The target is phosphoribosyl-AMP cyclohydrolase, a bacterial enzyme of histidine biosynthesis. Its site centres on a helix with neighbouring strands and loops, and the binder is a nanobody of 122 residues.

Target sequence: MSDNWIENLKYDERGLIPAIAQDHQDGTILMMAWMNRHALELTIATGEVHYWSRSRQELWHKGATSGHIQKLKKLYYDCDRDVILVKIEQVGDIACHTGERSCFFKEVPLTK

Starting nanobody: ELQLVESGGGLVQAGGSLTVSCAASGFTSSNVFMGWSRQAPGKERELVAGILPSGVKYYADTVKGRFTISRDNAKNTLYLQMNSLKPEDTAMYYCARTDLGSTKEAGELDYWGQGTQVTVSG

A model of the two together, with the target as the first chain:
Amino acid sequence: MSDNWIENLKYDERGLIPAIAQDHQDGTILMMAWMNRHALELTIATGEVHYWSRSRQELWHKGATSGHIQKLKKLYYDCDRDVILVKIEQVGDIACHTGERSCFFKEVPLTK
Amino acid sequence: ELQLVESGGGLVQAGGSLTVSCAASGFTSSNVFMGWSRQAPGKERELVAGILPSGVKYYADTVKGRFTISRDNAKNTLYLQMNSLKPEDTAMYYCARTDLGSTKEAGELDYWGQGTQVTVSG
């Protein structure tokens, strides 16, 4: 049997690992949030992305109430085992609670 | 030999309750993810409830608050208590498992029982 890769991830001192959600078709970075081991396990088992809400201290089934769930297509961990990437189909094309497709929509001007 | 045997299905009136069971053999059910999926005619299978080895539970939004998953480790048996049943809950209910520590496609459960029919009449 291969090693249990979930156990070998580098969770931080609170048992959390950052997770980046990327659109599986066009590569847009949609959001970043945190997972504990249970959120990761449920994401794999259900095919629907779950995070850990740091503010609410609870499992967060992304989009369960709104219907804007994130269907898991592919999952990666990085070379150092301390970041998760999920390639997803964003149901309803709204990843952000603001109604935006991506949470990264507030541009900081980088002009002189 | 790995087996999952569902039972307890039947006909029930809308608003009623029913418990389905899944007897597992050939493996220890508390060591893997165990789930209940349902399939209505012409529809895709839907995972409606699941339980991790840790005891953390999952429910689809369509059944949350109405269905309760549990297990009896001594009997190696998984249960789904279904309350406030609606006609749209009518489906074949399948018990399923997967080992989360192995390399598998996401959302894929690796073994299924034969199913038990639940029919909710209005």

Every structure and binding outcome here is a computer prediction, with nothing measured in the laboratory. Residues are numbered sequentially along each chain, not by an antibody scheme.

At the start, the nanobody's CDR2 loop sets Leu52 against target His38, Glu41 and Leu42, with Ser54 and Val56 also at His38. Binder Phe33 in CDR1 meets target Ala45, while framework Leu47 and CDR2 Tyr58 meet target Thr46. In CDR3, Leu100 covers target Glu41, Ile44 and Ala45, Ala106 touches target Leu72, and Gly107 forms a backbone hydrogen bond with target Ile44. Each variant is compared with the working design, the best one so far.

If we introduce Y58S, should we expect the binder to improve?

Prediction: No, expect a large decline. Binder Tyr58 rests against target Thr46, His50 and His61 and hydrogen-bonds to Glu48. With serine, the nanobody cannot be placed reliably. Serine keeps a hydroxyl but probably lacks the reach and surface of the ring.

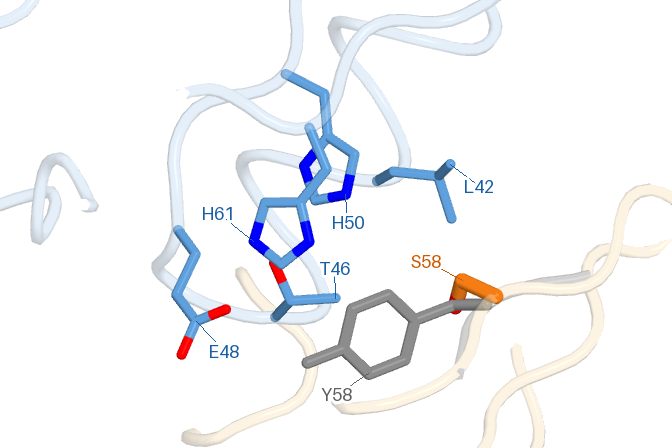
Y58S overlaid on the earlier pose near target Leu42, Thr46, Glu48, His50 and His61, with the old side chain gray, the new one orange and target residues blue. Each close-up shows one of several predicted models, with close polar atoms joined by dashes; some don't hold up in repeat predictions, and the text doesn't count them.

How would binding shift if the binder took on L52Y+L109W?

Prediction: It would likely weaken sharply. Binder Leu52 fits against the target helix, whereas Leu109 in CDR3 only grazes target Ala45. No dependable pose emerges for the variant. The larger rings may crowd the interface, but neither can be blamed separately.

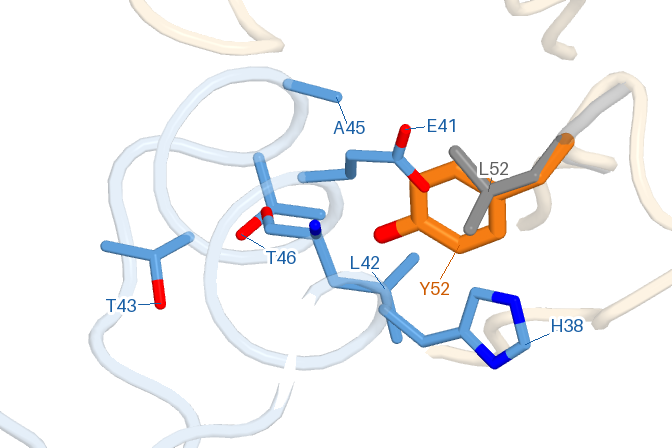
L52Y overlaid on the earlier pose, with target His38, Glu41, Leu42 and Ala45.

Does S54H bring about stronger binding than the working design has?

Prediction: No, modelled binding is about the same. Like serine, the histidine touches and hydrogen-bonds to target His38. It adds a hydrogen bond to target Glu41, and binder Thr98 now meets target Ala45. Extra polar contacts may only repay the cost of displacing water. The starting design stays.

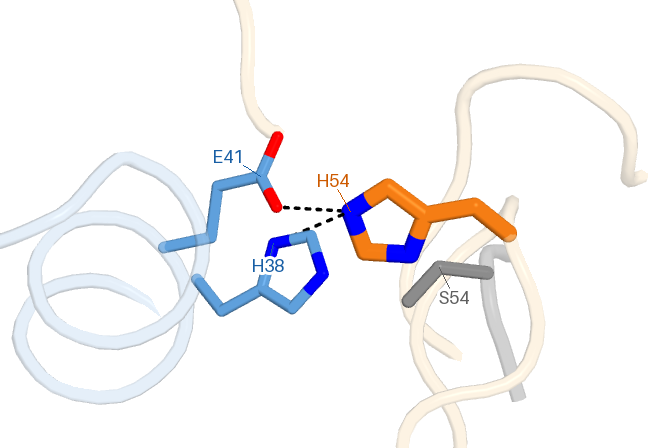
S54H beside target His38 and Glu41.

Would G101T hurt how this binder sticks to the target?

Prediction: No, it should help a great deal. Gly101 in CDR3 only skims target Asp3, Asn4 and Trp5, while threonine settles against Asn4. Its branched side chain plausibly adds contact surface and steadies the loop. Although binder Tyr58 loses contact with target His61, G101T enters the working design.

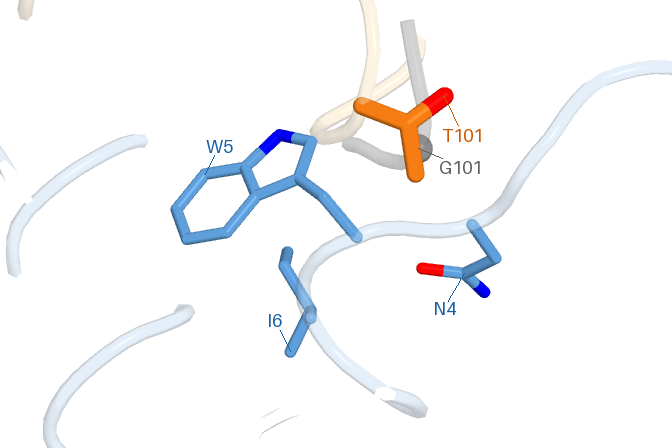
G101T beside target Asn4, Trp5 and Ile6.

If we introduce N31S+T98R, should we expect the binder to improve?

Prediction: Yes, improvement is expected. Position 31 in CDR1 has no lasting target contact with either side chain. At position 98 in CDR3, threonine has none and arginine just brushes target Ile44. These contacts do little to explain the gain, and both changes are carried forward without separate credit.

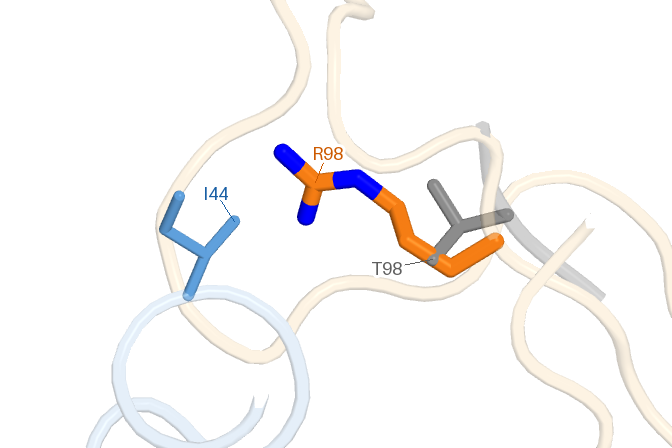
T98R beside target Ile44.

How would binding shift with L52E+V56Q?

Prediction: It would likely weaken greatly. Binder Leu52 and Val56 present nonpolar surfaces around target His38, and the polar pair yields no trustworthy pose. Glutamate near target Glu41 could bring charge repulsion, though its effect is not isolated.

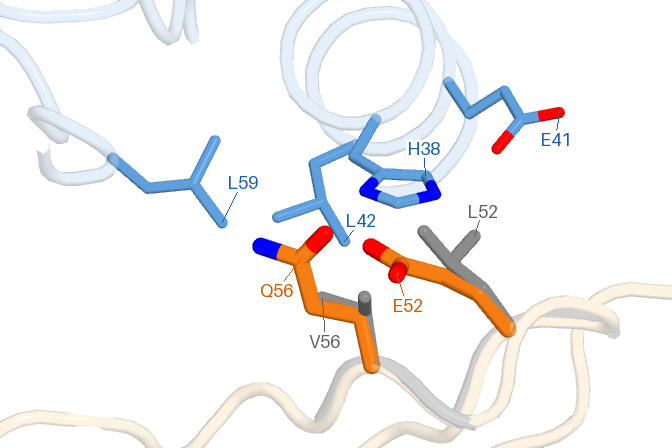
L52E+V56Q overlaid on the earlier pose, with target His38, Glu41, Leu42 and Leu59.

Does Y58G make binding stronger than in the working design?

Prediction: No, computed binding is far weaker. Binder Tyr58 still lies on target Thr46, and without its side chain the binding arrangement becomes uncertain. Together with Y58S, this suggests that the position needs bulk.

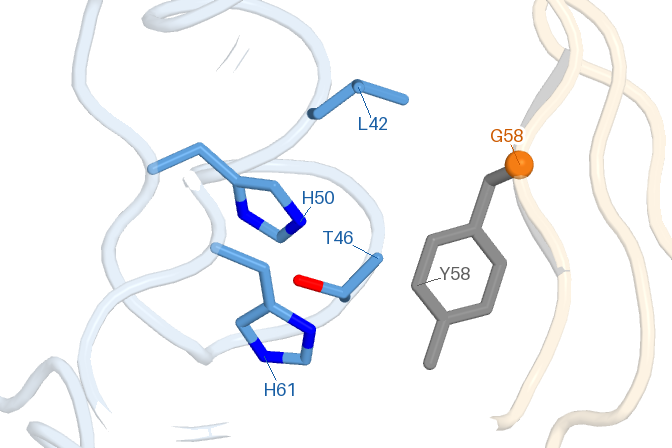
Y58G overlaid on the earlier pose, with target Leu42, Thr46, His50 and His61.

Would S54H+V56T hurt the binder's hold on the target?

Prediction: Yes, it is predicted to hurt. Both CDR2 positions still touch target His38, but the hydrogen bond to it passes from position 54 to Thr56. Binder Tyr58 also gains contact with target His50. Since S54H alone is neutral in the starting design, suspicion falls on V56T or on the combination.

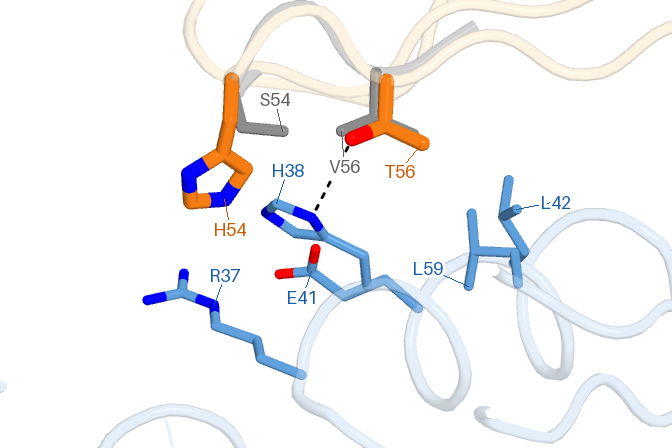
S54H+V56T beside target Arg37, His38, Glu41, Leu42 and Leu59.

If we introduce L100Y+T101S, should we expect an improvement?

Prediction: No, expect a decline. Binder Leu100 lies across target Glu41, Ile44 and Ala45, whereas tyrosine meets Ile6 instead. Binder Thr101 contacts target Asn4 and Trp5 in this comparison, but serine merely grazes Asp3. Both positions give up their former packing, so either could contribute.

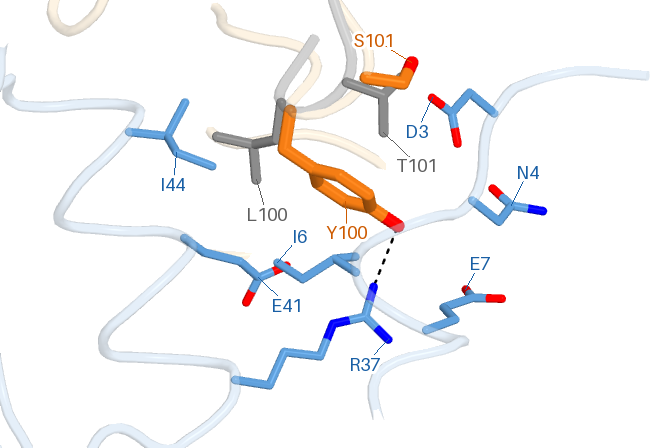
L100Y+T101S beside target Asp3, Asn4, Ile6, Glu41 and Ile44.

How would binding shift if the binder took on V56H+L100M?

Prediction: It would likely weaken. Binder His56 keeps target His38 and adds Leu59, and binder Tyr58 picks up target His50 and His61. Met100 retains target Glu41 and Ile44 but loses Ala45. Flexible methionine may fit the helix less snugly than branched leucine, although the histidine could share the blame.

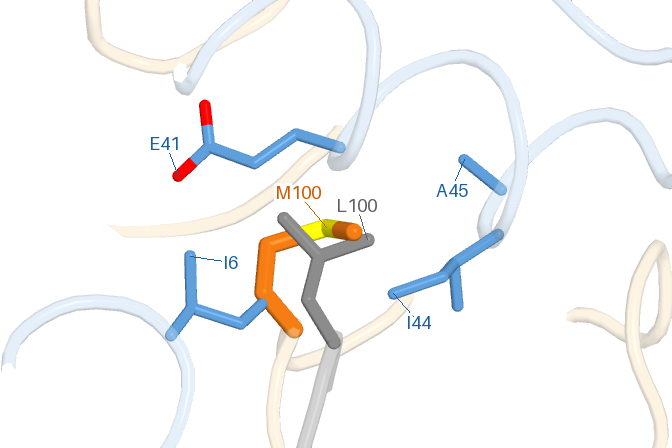
L100M beside target Ile6, Glu41, Ile44 and Ala45.

Does F33L+L52F bring about stronger binding?

Prediction: No, modelled binding weakens markedly. Binder Leu33 scarcely reaches target Ala45, while Phe52 extends to it and keeps His38, Glu41 and Leu42. The nanobody shifts, and its Ser30 forms hydrogen bonds with target Asn4 and Arg37. Meanwhile binder Tyr58, Ala106 and Gly107 lose their respective links to target Thr46, Leu72 and Ile44. Redistributing bulk seems to pull the binder off these supports.

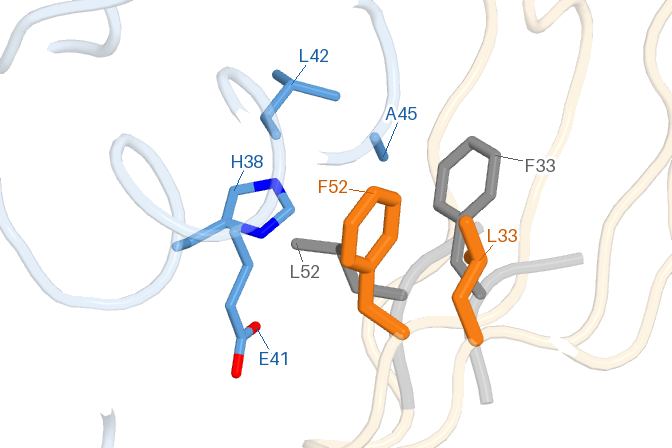
F33L+L52F beside target His38, Glu41, Leu42 and Ala45.

Would L100Y alone hurt how the binder sticks?

Prediction: Yes, it is expected to hurt. Tyrosine gives up leucine's contacts with target Glu41, Ile44 and Ala45 for a faint touch on Asp3, and binder Thr101 leaves target Asn4. New contacts from binder Tyr58 to target His50 and binder Asp61 to target Ala64 do not compensate. The ring apparently fits poorly where leucine sits.

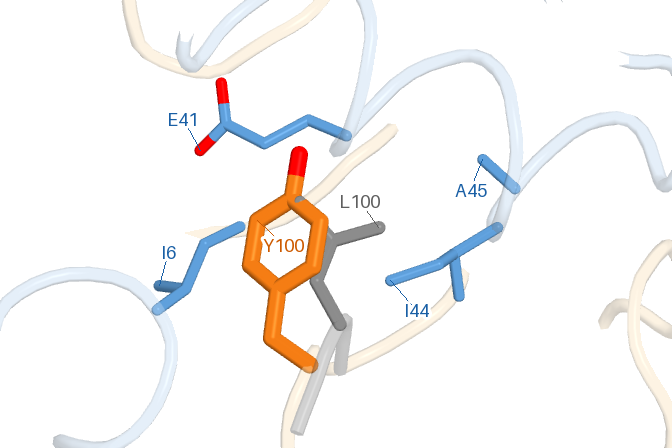
L100Y beside target Ile6, Glu41, Ile44 and Ala45.

If we introduce G107M, should we expect the binder to improve?

Prediction: No, a decline is expected. The backbone hydrogen bond between this CDR3 position and target Ile44 disappears. Methionine contacts target Leu72, but binder Ala106 ceases to. Glycine probably permits a close approach or a backbone shape that a large side chain prevents.

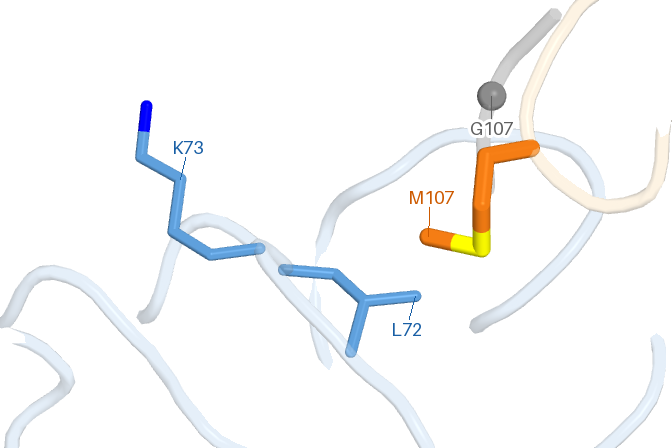
G107M near target Leu72 and Lys73, with the old binder overlaid on the new pose.

How would binding shift with V56H+Y58H?

Prediction: It would probably weaken. Binder His56 adds a hydrogen bond to target His38 and a contact with Leu59, while His58 meets target Leu42 in place of Thr46. A smaller, more polar ring may replace tyrosine imperfectly, but the two changes cannot be separated here.

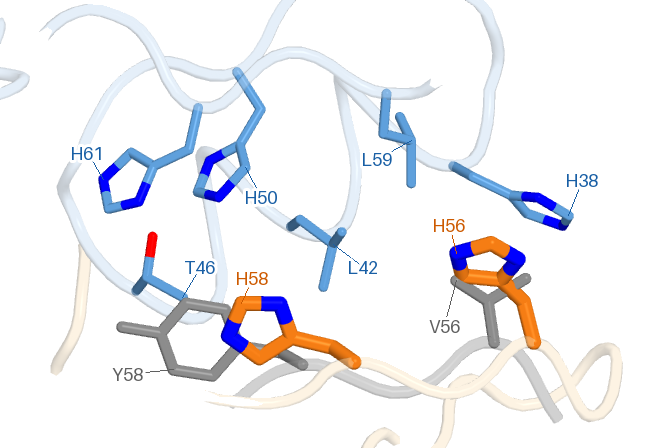
V56H+Y58H beside target His38, Leu42, Thr46, His50, Leu59 and His61.

Does L109M bring about stronger binding than the working design has?

Prediction: Yes, stronger binding is predicted. At this CDR3 position, leucine and methionine both make only glancing contact with target Ala45, so the contacts leave the gain unexplained. L109M joins the working design.

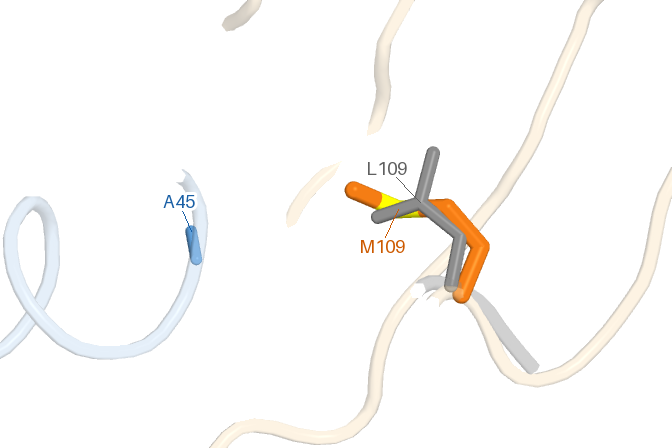
L109M beside target Ala45.

Would G107I hurt the binder's hold?

Prediction: Yes, it is predicted to hurt. Isoleucine rests on target Gly47 and Leu72, but the backbone bond to target Ile44 is lost, as is the contact of binder Ala106 with Leu72. As with methionine, side-chain packing seems a poor exchange for backbone pairing.

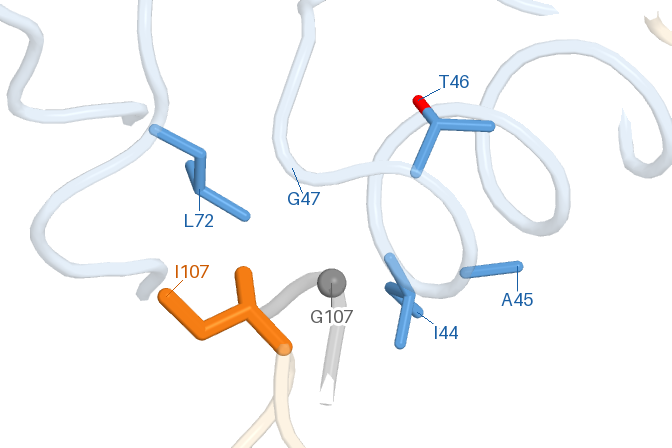
G107I beside target Ile44, Ala45, Thr46, Gly47 and Leu72.

If we introduce L100K, should we expect an improvement?

Prediction: No, expect a decline. Lysine could in principle pair with target Glu41, yet it finds no stable contact. Binder Leu52 loses its packing on target His38, and Ser54 its hydrogen bond there. Binder Tyr58 regains target Glu48 and His61, and Arg98 meets target Ala45, without making up the difference. A charge probably suits the nonpolar patch at target Ile44 and Ala45 poorly.

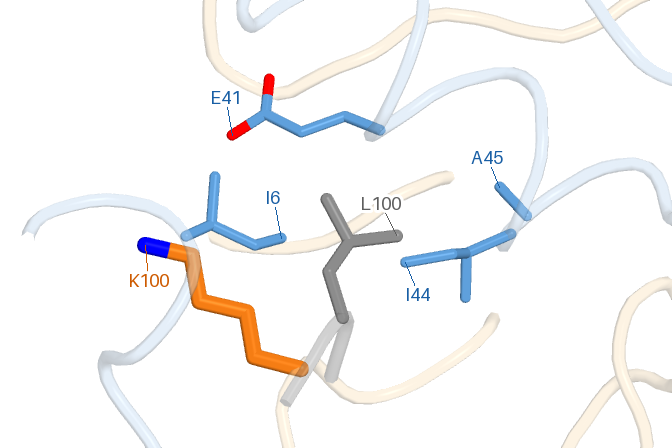
L100K beside target Ile6, Glu41, Ile44 and Ala45.

How would binding shift if the binder took on G107F?

Prediction: It would likely weaken. Phenylalanine lies against target Gly47, and the backbone bond to target Ile44 again disappears. Flexible, branched and aromatic replacements all lose this bond, which points to a lack of room for bulk.

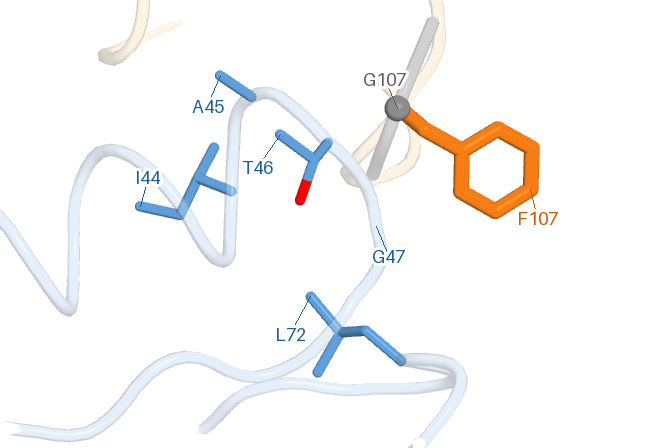
G107F beside target Ile44, Ala45, Thr46, Gly47 and Leu72.

The best design in the series carries N31S+T98R+G101T+L109M. It is predicted to bind far better than the start, and its interface is modelled with confidence.

Final nanobody: ELQLVESGGGLVQAGGSLTVSCAASGFTSSSVFMGWSRQAPGKERELVAGILPSGVKYYADTVKGRFTISRDNAKNTLYLQMNSLKPEDTAMYYCARRDLTSTKEAGEMDYWGQGTQVTVSG

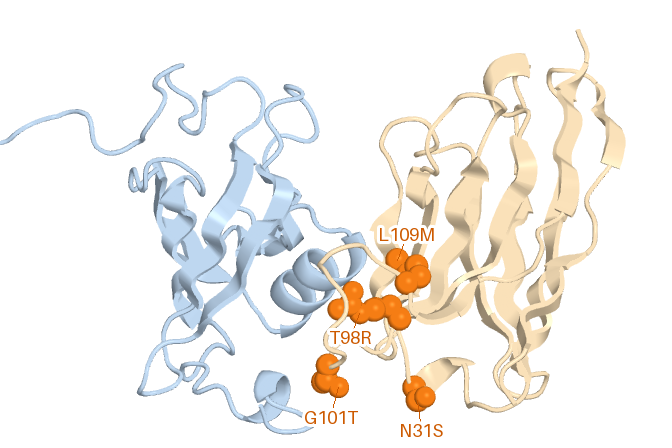
The whole final complex, with the target pale blue, the binder pale orange and side chains that differ from the start as orange spheres.

For this target, the predictions favor closely fitted nonpolar side chains along the helix from His38 to Thr46. In the binder, that means leucine at 52 and 100, flanked by Phe33 on target Ala45 and the large ring of Tyr58 on target Thr46. They also favor keeping Ser54 and Val56 at target His38, and glycine at 107 for backbone pairing with target Ile44. Binder Leu47 and Ala106 add contacts but are not varied.

The clearest predicted gain from a single change comes from threonine at binder position 101, against target Asn4. Met109 and the pair Ser31 and Arg98 are favored too, for reasons the contacts do not reveal.

The predictions argue against small residues at binder position 58, bulky ones at 107, and tyrosine or lysine at 100. Aromatic or acidic residues at 52 also look unfavorable, although they appear only in paired changes. Overall, they favor extending the edge of the interface while preserving its central packing and backbone hydrogen bond.